Client: The target is SycN, a type III secretion chaperone from Betaproteobacteria, possibly one domain of it: MTPMIASTLEEFGRSIGMDALATDATGTLSLRLGRERRLSFHASNTGVLLMLSAPLAAGNQLETKCRALTLCRLSQGWHLPVRAGLTSDGHLVFTTQLEAREFRLHVLEQACELLGHLHDQIHFQG
The starting binder is a 94-residue minibinder: DVEEEIIEKMEEHLEENFPDFSEDFLDIAEQVFIIFSDGGVFDDEEVEKVLSYFIKEIKPLPPDYDGSKEELAEFILDAFLKALYKLFVEDEED

A model of the two together, with the target as the first chain:
């Protein structure tokens, strides 16, 4: 883990009231956010894959999954490229790749806000 | 024309691995791949990995499948989204 990534994780931990946030030996860090969301960091020498997962609600799962893919299209114009996925347990994931040089607290906070917004959008039935 | 190359590769893999699948399955799989290709830039290795994972996730439909096109689409979409997740986590562990 580069010194910049380690420093940013430490700052992020302080901002959310958690000491000594660090990845494990594989470069992974996973945090529970509230009852159902999980924020995951997958660090490498080139950057950090940021993932926010949540379980799918029971009804309308087809529409929700289609909306998740549609929300990630480049035509949506988000300030970061985002991608959708589904865990083997059926949790919906939104993810973005952050470059190591860009992995600073304000960028991380904005990325977390974006991924959270995408989860909020798919639960808001239009 | 990266999106067209991705679609061609996906079609080749589907025809090779699922030659008995219906035109509805192929049409729906193609639509899902079009949505996916617009979501980002993928190199040839990533495309091959996603297709490999998708083939492992997709299962033969029962011979008496009675579901709607919408249910078939969800079946395909689940497999594809799970394949994408595996690409994300498998690449990080390499």
């Amino acid at each position: 883990m580069t010194p910049m990534i380690a420093s940013t994780l430490e700052e992020f931990g302080r901002s959310i009231g958690m000491d000594a946030l660090a990845t494990d030996a594989t470069g992974t860090l996973s945090l529970r956010l509230g009852r159902e969301r999980r924020l995951s960091f997958h660090a490498s020498n080139t950057g950090v894959l940021l993932m926010l997962s949540a379980p799918l609600a029971a009804g309308n799962q087809l529409e929700t999954k289609c909306r998740a893919l549609t929300l990630c299209r480049l035509s949506q114009g988000w300030h970061l490229p985002v991608r959708a996925g589904l865990t083997s347990d059926g949790h919906l994931v939104f993810t973005t790749q952050l470059e190591a040089r860009e992995f600073r607290l304000h960028v991380l906070e904005q990325a977390c806000e974006l991924l959270g917004h995408l989860h909020d959008q798919i639960h808001f039935q239009g | 024309d990266v999106e067209e190359e991705i679609i061609e590769k996906m079609e080749e893999h589907l025809e090779e691995n699922f030659p008995d699948f219906s035109e509805d399955f192929l049409d729906i799989a193609e639509q899902v791949f079009i949505i996916f290709s617009d979501g980002g830039v993928f190199d040839d290795e990533e495309v091959e990995k996603v297709l490999s994972y998708f083939i492992k996730e997709i299962k033969p439909l029962p011979p008496d499948y009675d579901g709607s096109k919408e249910e078939l689409a969800e079946f395909i979409l689940d497999a594809f989204l799970k394949a994408l997740y595996k690409l994300f986590v498998e690449d990080e562990e390499d």
No binding effect discussed here has been measured; structures and outcomes alike are computed predictions.

Client: Trial 1 makes two mutations: I to E at position 35, in helix 2, and L to I at position 81, in helix 4. True or false: this variant is predicted to outperform the starting design.

Consultant: False; it is predicted to underperform by a wide margin, so the start remains the best design so far. There, I35 rests on the target's L69, while L81 covers K65, L69, A84, G85 and L86 and pairs backbone to backbone with L86. The model finds no reliable placement for the variant. A charge beside greasy L69 may hurt, but the two mutations aren't separated.

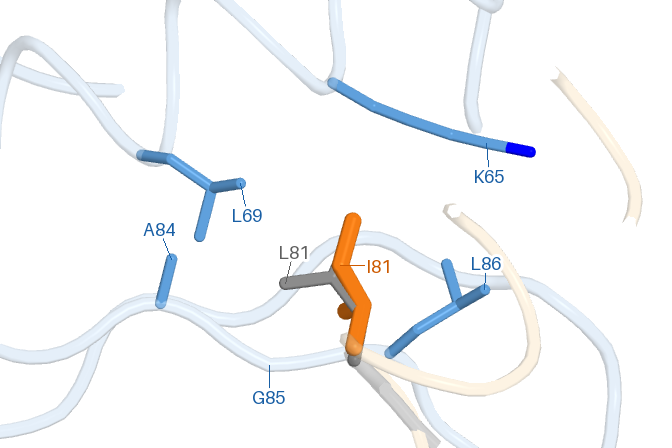
L to I at position 81, old side chain gray and new one orange, with the target's K65, L69, A84, G85 and L86 in blue. Dashes in these pictures mark polar contacts in a single prediction; only those that persist from model to model count as bonds in the text.

Client: Trial 2 puts K to P at position 82 and E to R at position 92, both in helix 4. Is the variant predicted to be a stronger or weaker binder than the best design so far?

Consultant: Neither; it is predicted to be about on par, and the start is kept. P82 still covers the target's L86, as K82 did. E92 only grazes the target, whereas R92 hydrogen-bonds to S44 and Q97 and rests on L49. D78 loses its contact with L86, which may offset some of that gain.

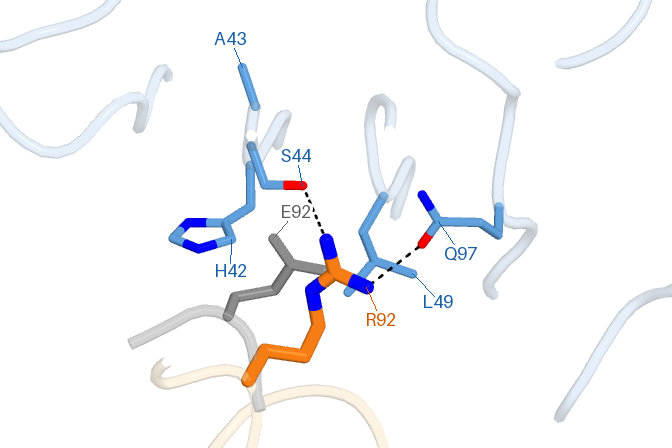
E to R at position 92, near the target's H42, A43, S44, L49 and Q97.

Client: Trial 3 combines G to K at position 39, in helix 2, with L to Y at position 81. What is the predicted verdict?

Consultant: Detrimental, and heavily so; the start stays. G39 lies lightly against the target around C72, R73 and R83, and L81 is the same central contact as in trial 1. With both changed, the predicted interface is no longer dependable. Tyrosine's bulk may not suit the space L81 fills, though the added lysine could also be to blame.

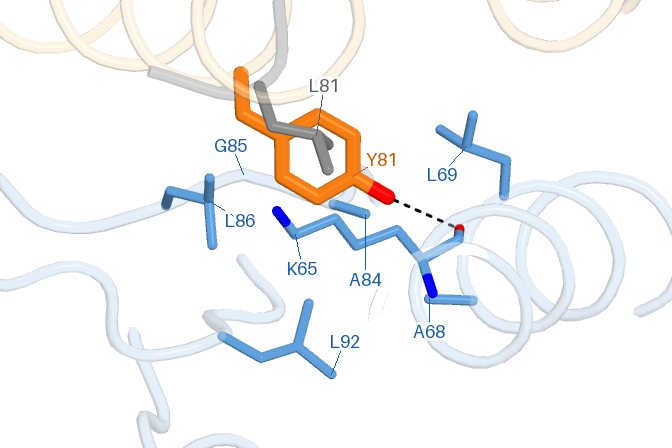
L to Y at position 81, with the target's K65, L69, A84, G85, L86 and other nearby residues.

Client: Trial 4 has four mutations: D to N at position 38 in helix 2, then E to W at 74, D to V at 78 and Y to N at 85, all in helix 4. Does this raise predicted binding?

Consultant: It doesn't; it lowers it by a large margin, and the start is retained. D38 forms a salt bridge with the target's R73, and E74 and D78 both do so with K65. Y85 covers M51, L86, T87 and V93. The variant gets no trustworthy placement. Removing three negative charges that face positive ones is a likely contributor, but the trial can't apportion blame.

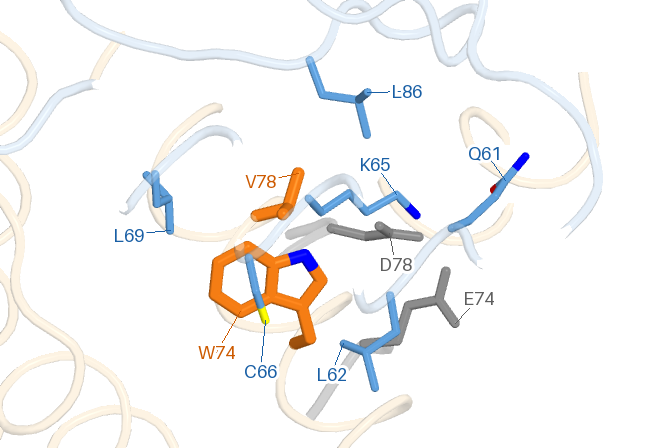
E to W at position 74 and D to V at position 78, laid onto the earlier design's pose, near the target's L62, K65 and L86.

Client: Trial 5 stays within helix 4: L to Y at position 81, L to V at 84, F to Q at 88 and V to Y at 89. True or false: the variant is predicted to outperform the best design so far.

Consultant: False; it is predicted to fall far short, and the start holds. Besides the L81 contact, F88 covers the target's R83 and T95, while L84 and V89 only skim A84 and M51. None of these contacts can be relied on in the variant. Replacing aromatic F88 with polar glutamine may cost packing, but four mutations arrive together.

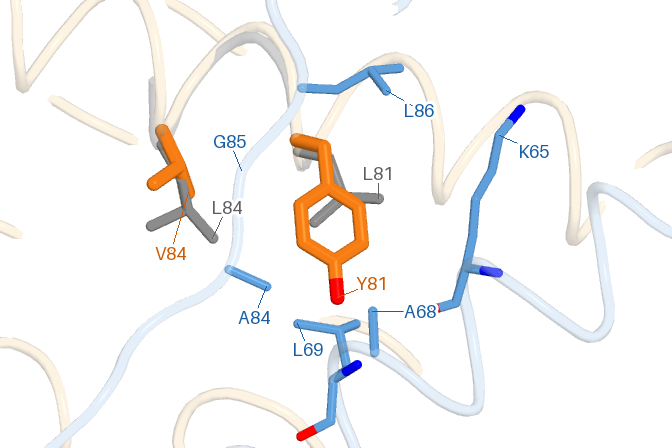
L to Y at position 81 and L to V at position 84, laid onto the earlier design's pose, near the target's K65, L69, A84 and L86.

Client: Trial 6 changes L to F at position 84 and E to D at position 92. Is it predicted to be stronger or weaker than the best design so far?

Consultant: Neither; the two are predicted to be level, so the start carries on. F84 grazes the target's A84 just as L84 did. D92 loses even the light touches E92 had, probably because its side chain is shorter. So little contact was at stake that a tie is unsurprising.

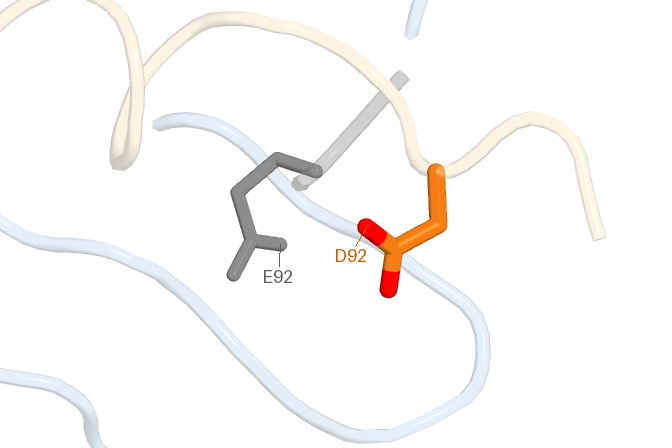
E to D at position 92, with the old binder laid onto the new pose and no target residue close enough to be drawn.

Client: Trial 7 has D to N at position 38, L to A at 77, V to Q at 89 and E to D at 92. What is the predicted verdict?

Consultant: Detrimental, by a large margin; the start remains. L77 sits on the target's K65, C66 and L69, and D38 has its salt bridge with R73. Neither contact is dependable in the variant. Alanine offers much less surface than leucine, and asparagine has no charge, so either could contribute. E to D at 92 also appeared in trial 6, which tied.

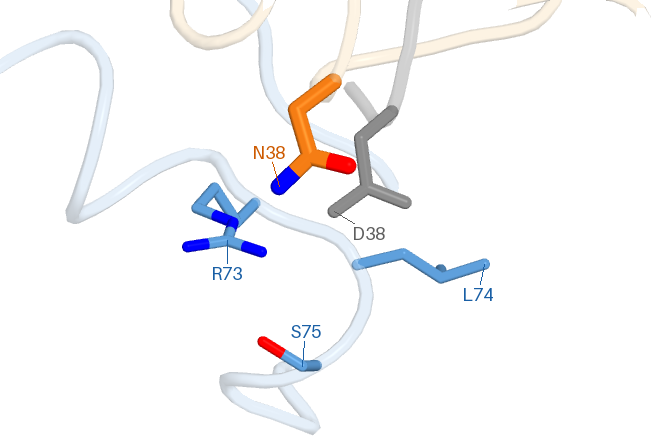
D to N at position 38, near the target's R73, L74 and S75.

Client: Trial 8 pairs L to M at position 81 with E to Y at position 92. Does it raise predicted binding?

Consultant: It does, and this variant becomes the best design so far. M81 keeps the backbone pairing with the target's L86 and most of the old packing, losing only A84. Y92 turns a glancing contact into a broad one across H42, S44, L49 and Q97, with hydrogen bonds to S44 and to the backbone of G47 and V48. That new contact is the likelier source of the gain, though the mutations weren't tested apart.

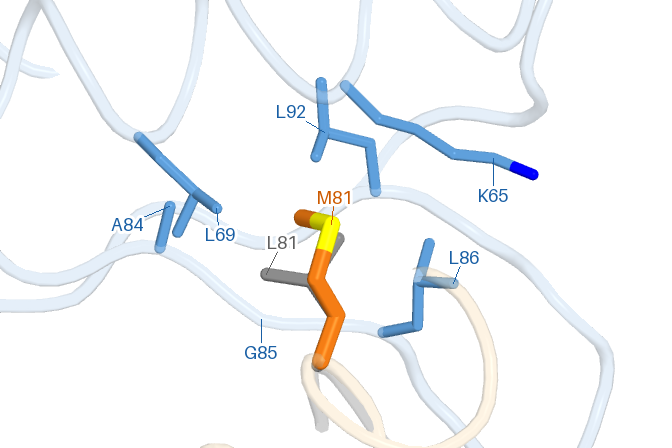
L to M at position 81, near the target's K65, L69, A84, G85, L86 and L92.

Client: Trial 9 starts from that design, with L to W at position 84 and Y to I at position 92. True or false: it is predicted to outperform it.

Consultant: False; it is predicted to underperform, and the trial 8 design stays. W84 gains packing on the target's R83, but I92 keeps only H42, losing S44, L49, Q97 and every hydrogen bond Y92 made. Isoleucine has neither the ring nor the hydroxyl, which probably matters here.

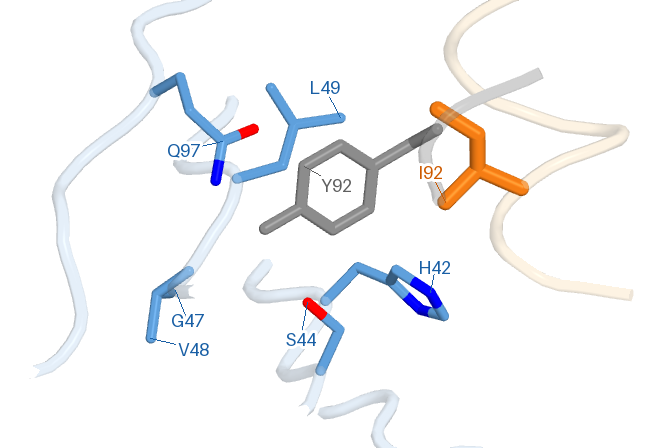
Y to I at position 92, near the target's H42, S44, G47, V48, L49 and Q97.

Client: Trial 10 makes F to I at position 88 and Y to F at position 92. Is it predicted to be stronger or weaker than the best design so far?

Consultant: Stronger, and it is carried forward. F92 gives up the tyrosine's hydrogen bonds but still covers the target's H42, S44, L49 and Q97, now packing on G47 and V48 too. I88 reaches L49 and T95 as well as R83. The added greasy contact may outweigh the lost hydrogen bonds, with credit shared between the two mutations.

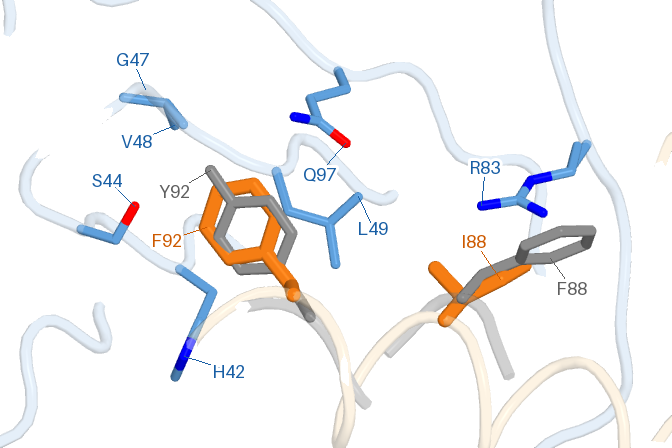
Y to F at position 92 and F to I at position 88, near the target's H42, S44, G47, V48, L49, R83 and Q97.

Client: Trial 11 has M to I at position 81, K to F at 82, L to R at 84 and I to D at 88. What is the predicted verdict?

Consultant: Detrimental, again by a large margin; the trial 10 design stays. M81 and I88 anchor much of helix 4, and the variant has no credible placement. A negative charge at 88 replaces a greasy side chain that packs on the target's L49, a plausible cost. Isoleucine at 81 also featured in trial 1's failure, but never alone.

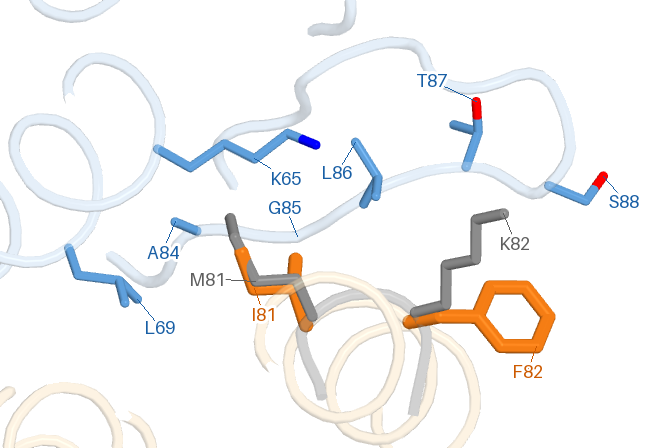
M to I at position 81 and K to F at position 82, near the target's K65, L69, A84, G85, L86, T87 and S88.

Client: Trial 12 moves to helix 2 and the loop after it: I to E at position 35, D to E at 38, G to V at 40 and F to E at 42. Does it raise predicted binding?

Consultant: It doesn't; predicted binding is flat, and the trial 10 design is kept. E35 takes up a salt bridge with the target's R73 while E38 loses the one D38 had. E42 gains a salt bridge with R83, but V41 loses its contacts there. New charge pairs seem to replace old contacts rather than add to them.

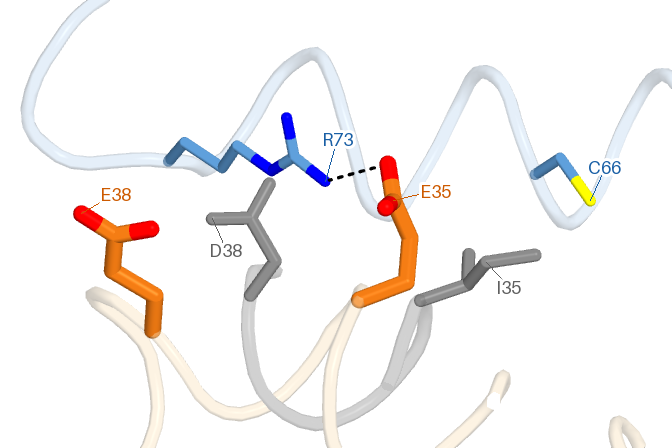
I to E at position 35 and D to E at position 38, near the target's C66 and R73.

Client: Trial 13 has D to M at position 1, F to L at 21, D to S at 78 and Y to L at 85. True or false: it is predicted to outperform the best design so far.

Consultant: True, and it becomes the new best. Positions 1 and 21 touch nothing on the target before or after. S78 swaps a salt bridge with K65 for a hydrogen bond, and L85 keeps T87 and V93 but drops M51 and L86. The interface contacts shrink, so they don't explain the gain, nor can it be assigned to one mutation.

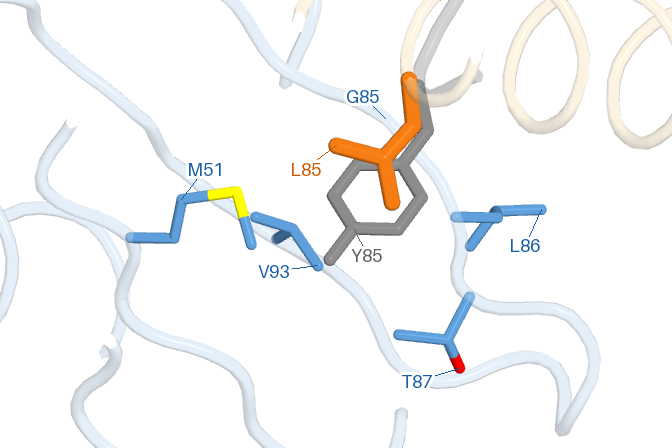
Y to L at position 85, near the target's M51, G85, L86, T87 and V93.

Client: Trial 14 takes M back to L at position 81 and changes K to Y at position 82. Is it predicted to be stronger or weaker?

Consultant: Much weaker, so the trial 13 design stays. Yet L81 keeps all of M81's contacts and regains the target's L69. Y82 trades L86 for T87 while holding S88, and L77 loses L62. These modest shifts don't account for so large a drop.

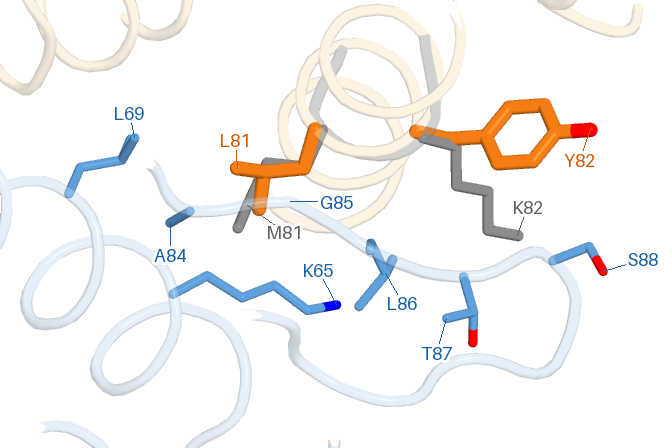
M to L at position 81 and K to Y at position 82, near the target's K65, L69, A84, G85, L86, T87 and S88.

Client: Trial 15 has D to E at position 38 and V to A at position 41. What is the predicted verdict?

Consultant: Neutral; the trial 13 design is kept. E38 again loses the salt bridge with the target's R73, while A41 gains packing on Q76 and R83. The loss and the gain may roughly cancel.

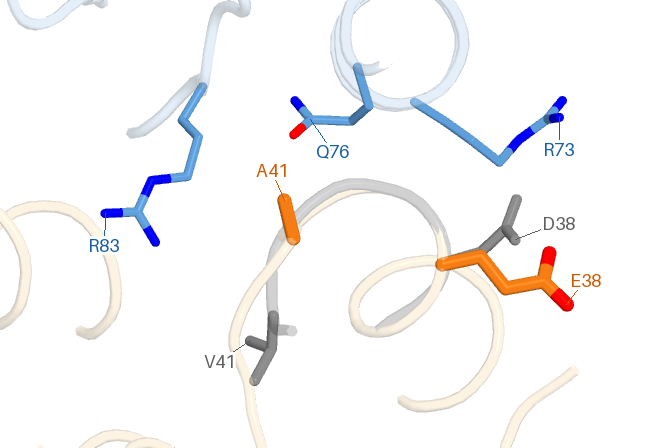
V to A at position 41 and D to E at position 38, near the target's R73, Q76 and R83.

Client: Trial 16 has A to V at position 73 and K to E at position 82, both in helix 4. Does it raise predicted binding?

Consultant: It doesn't; it lowers it, and the trial 13 design stands. V73 gains the target's L62, but L77 loses both L62 and K65. E82 keeps L86 and loses S88. The bulkier valine may be displacing L77's contact, though the charge reversal at 82 could also matter.

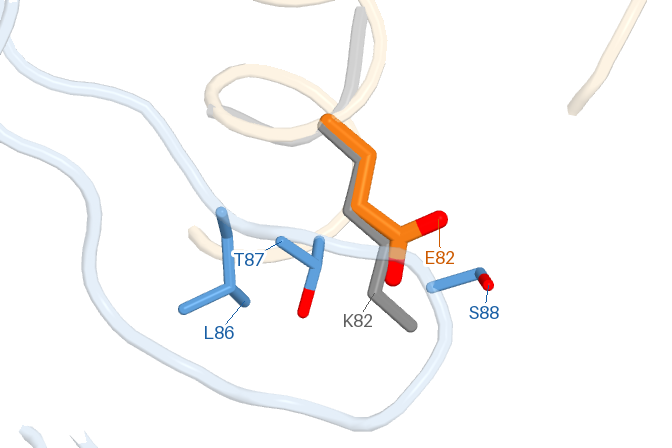
K to E at position 82, near the target's L86, T87 and S88.

Client: Which design finishes as the overall best?

Consultant: The trial 13 design, predicted to bind far better than the start: MVEEEIIEKMEEHLEENFPDLSEDFLDIAEQVFIIFSDGGVFDDEEVEKVLSYFIKEIKPLPPDYDGSKEELAEFILSAFMKALLKLIVEDFED

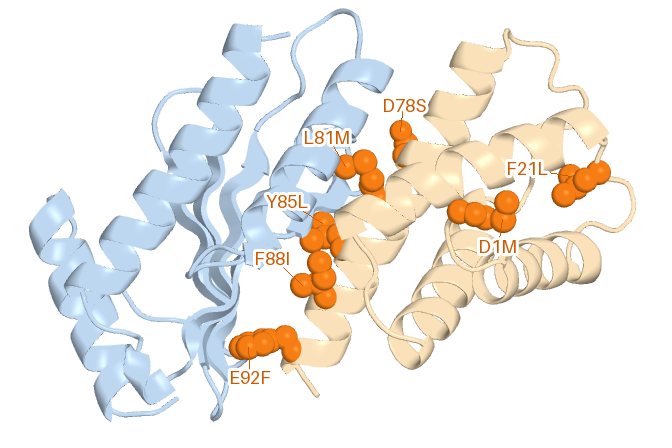
The whole final complex, target pale blue and binder pale orange, with side chains that differ from the start as orange spheres.

Client: So what does this target want from a binder?

Consultant: The predictions favor a helix 4 that is mostly greasy where it meets the target. Position 92 wants a large aromatic: Y and F both appear in improved designs, packing around H42, S44, L49 and Q97, while E, R and D add little and I accompanies a loss. Position 88 suits isoleucine, against L49, R83 and T95; polar Q and charged D appear only in failures.

Position 81 needs an unbranched greasy chain beside K65 and L86. Methionine is the safest choice; I and Y fail in every combination tried, and the return to leucine also fails, alongside a mutation at 82. Leucine serves at 77 and 85, while the small A at 77 and polar N at 85 occur only in poor variants.

Around that core, acids suit the target's positive residues: E74 faces K65, D38 faces R73 and E46 faces R83. The D38 salt bridge seems dispensable, since both variants with E there tie, and S78 can replace an acid. Lysine is best kept at 82: P ties, but F, Y and E all come with losses. Above all, avoid disturbing several helix 4 contacts at once. Most of these mutations were tested in groups, so each single-residue lesson remains tentative.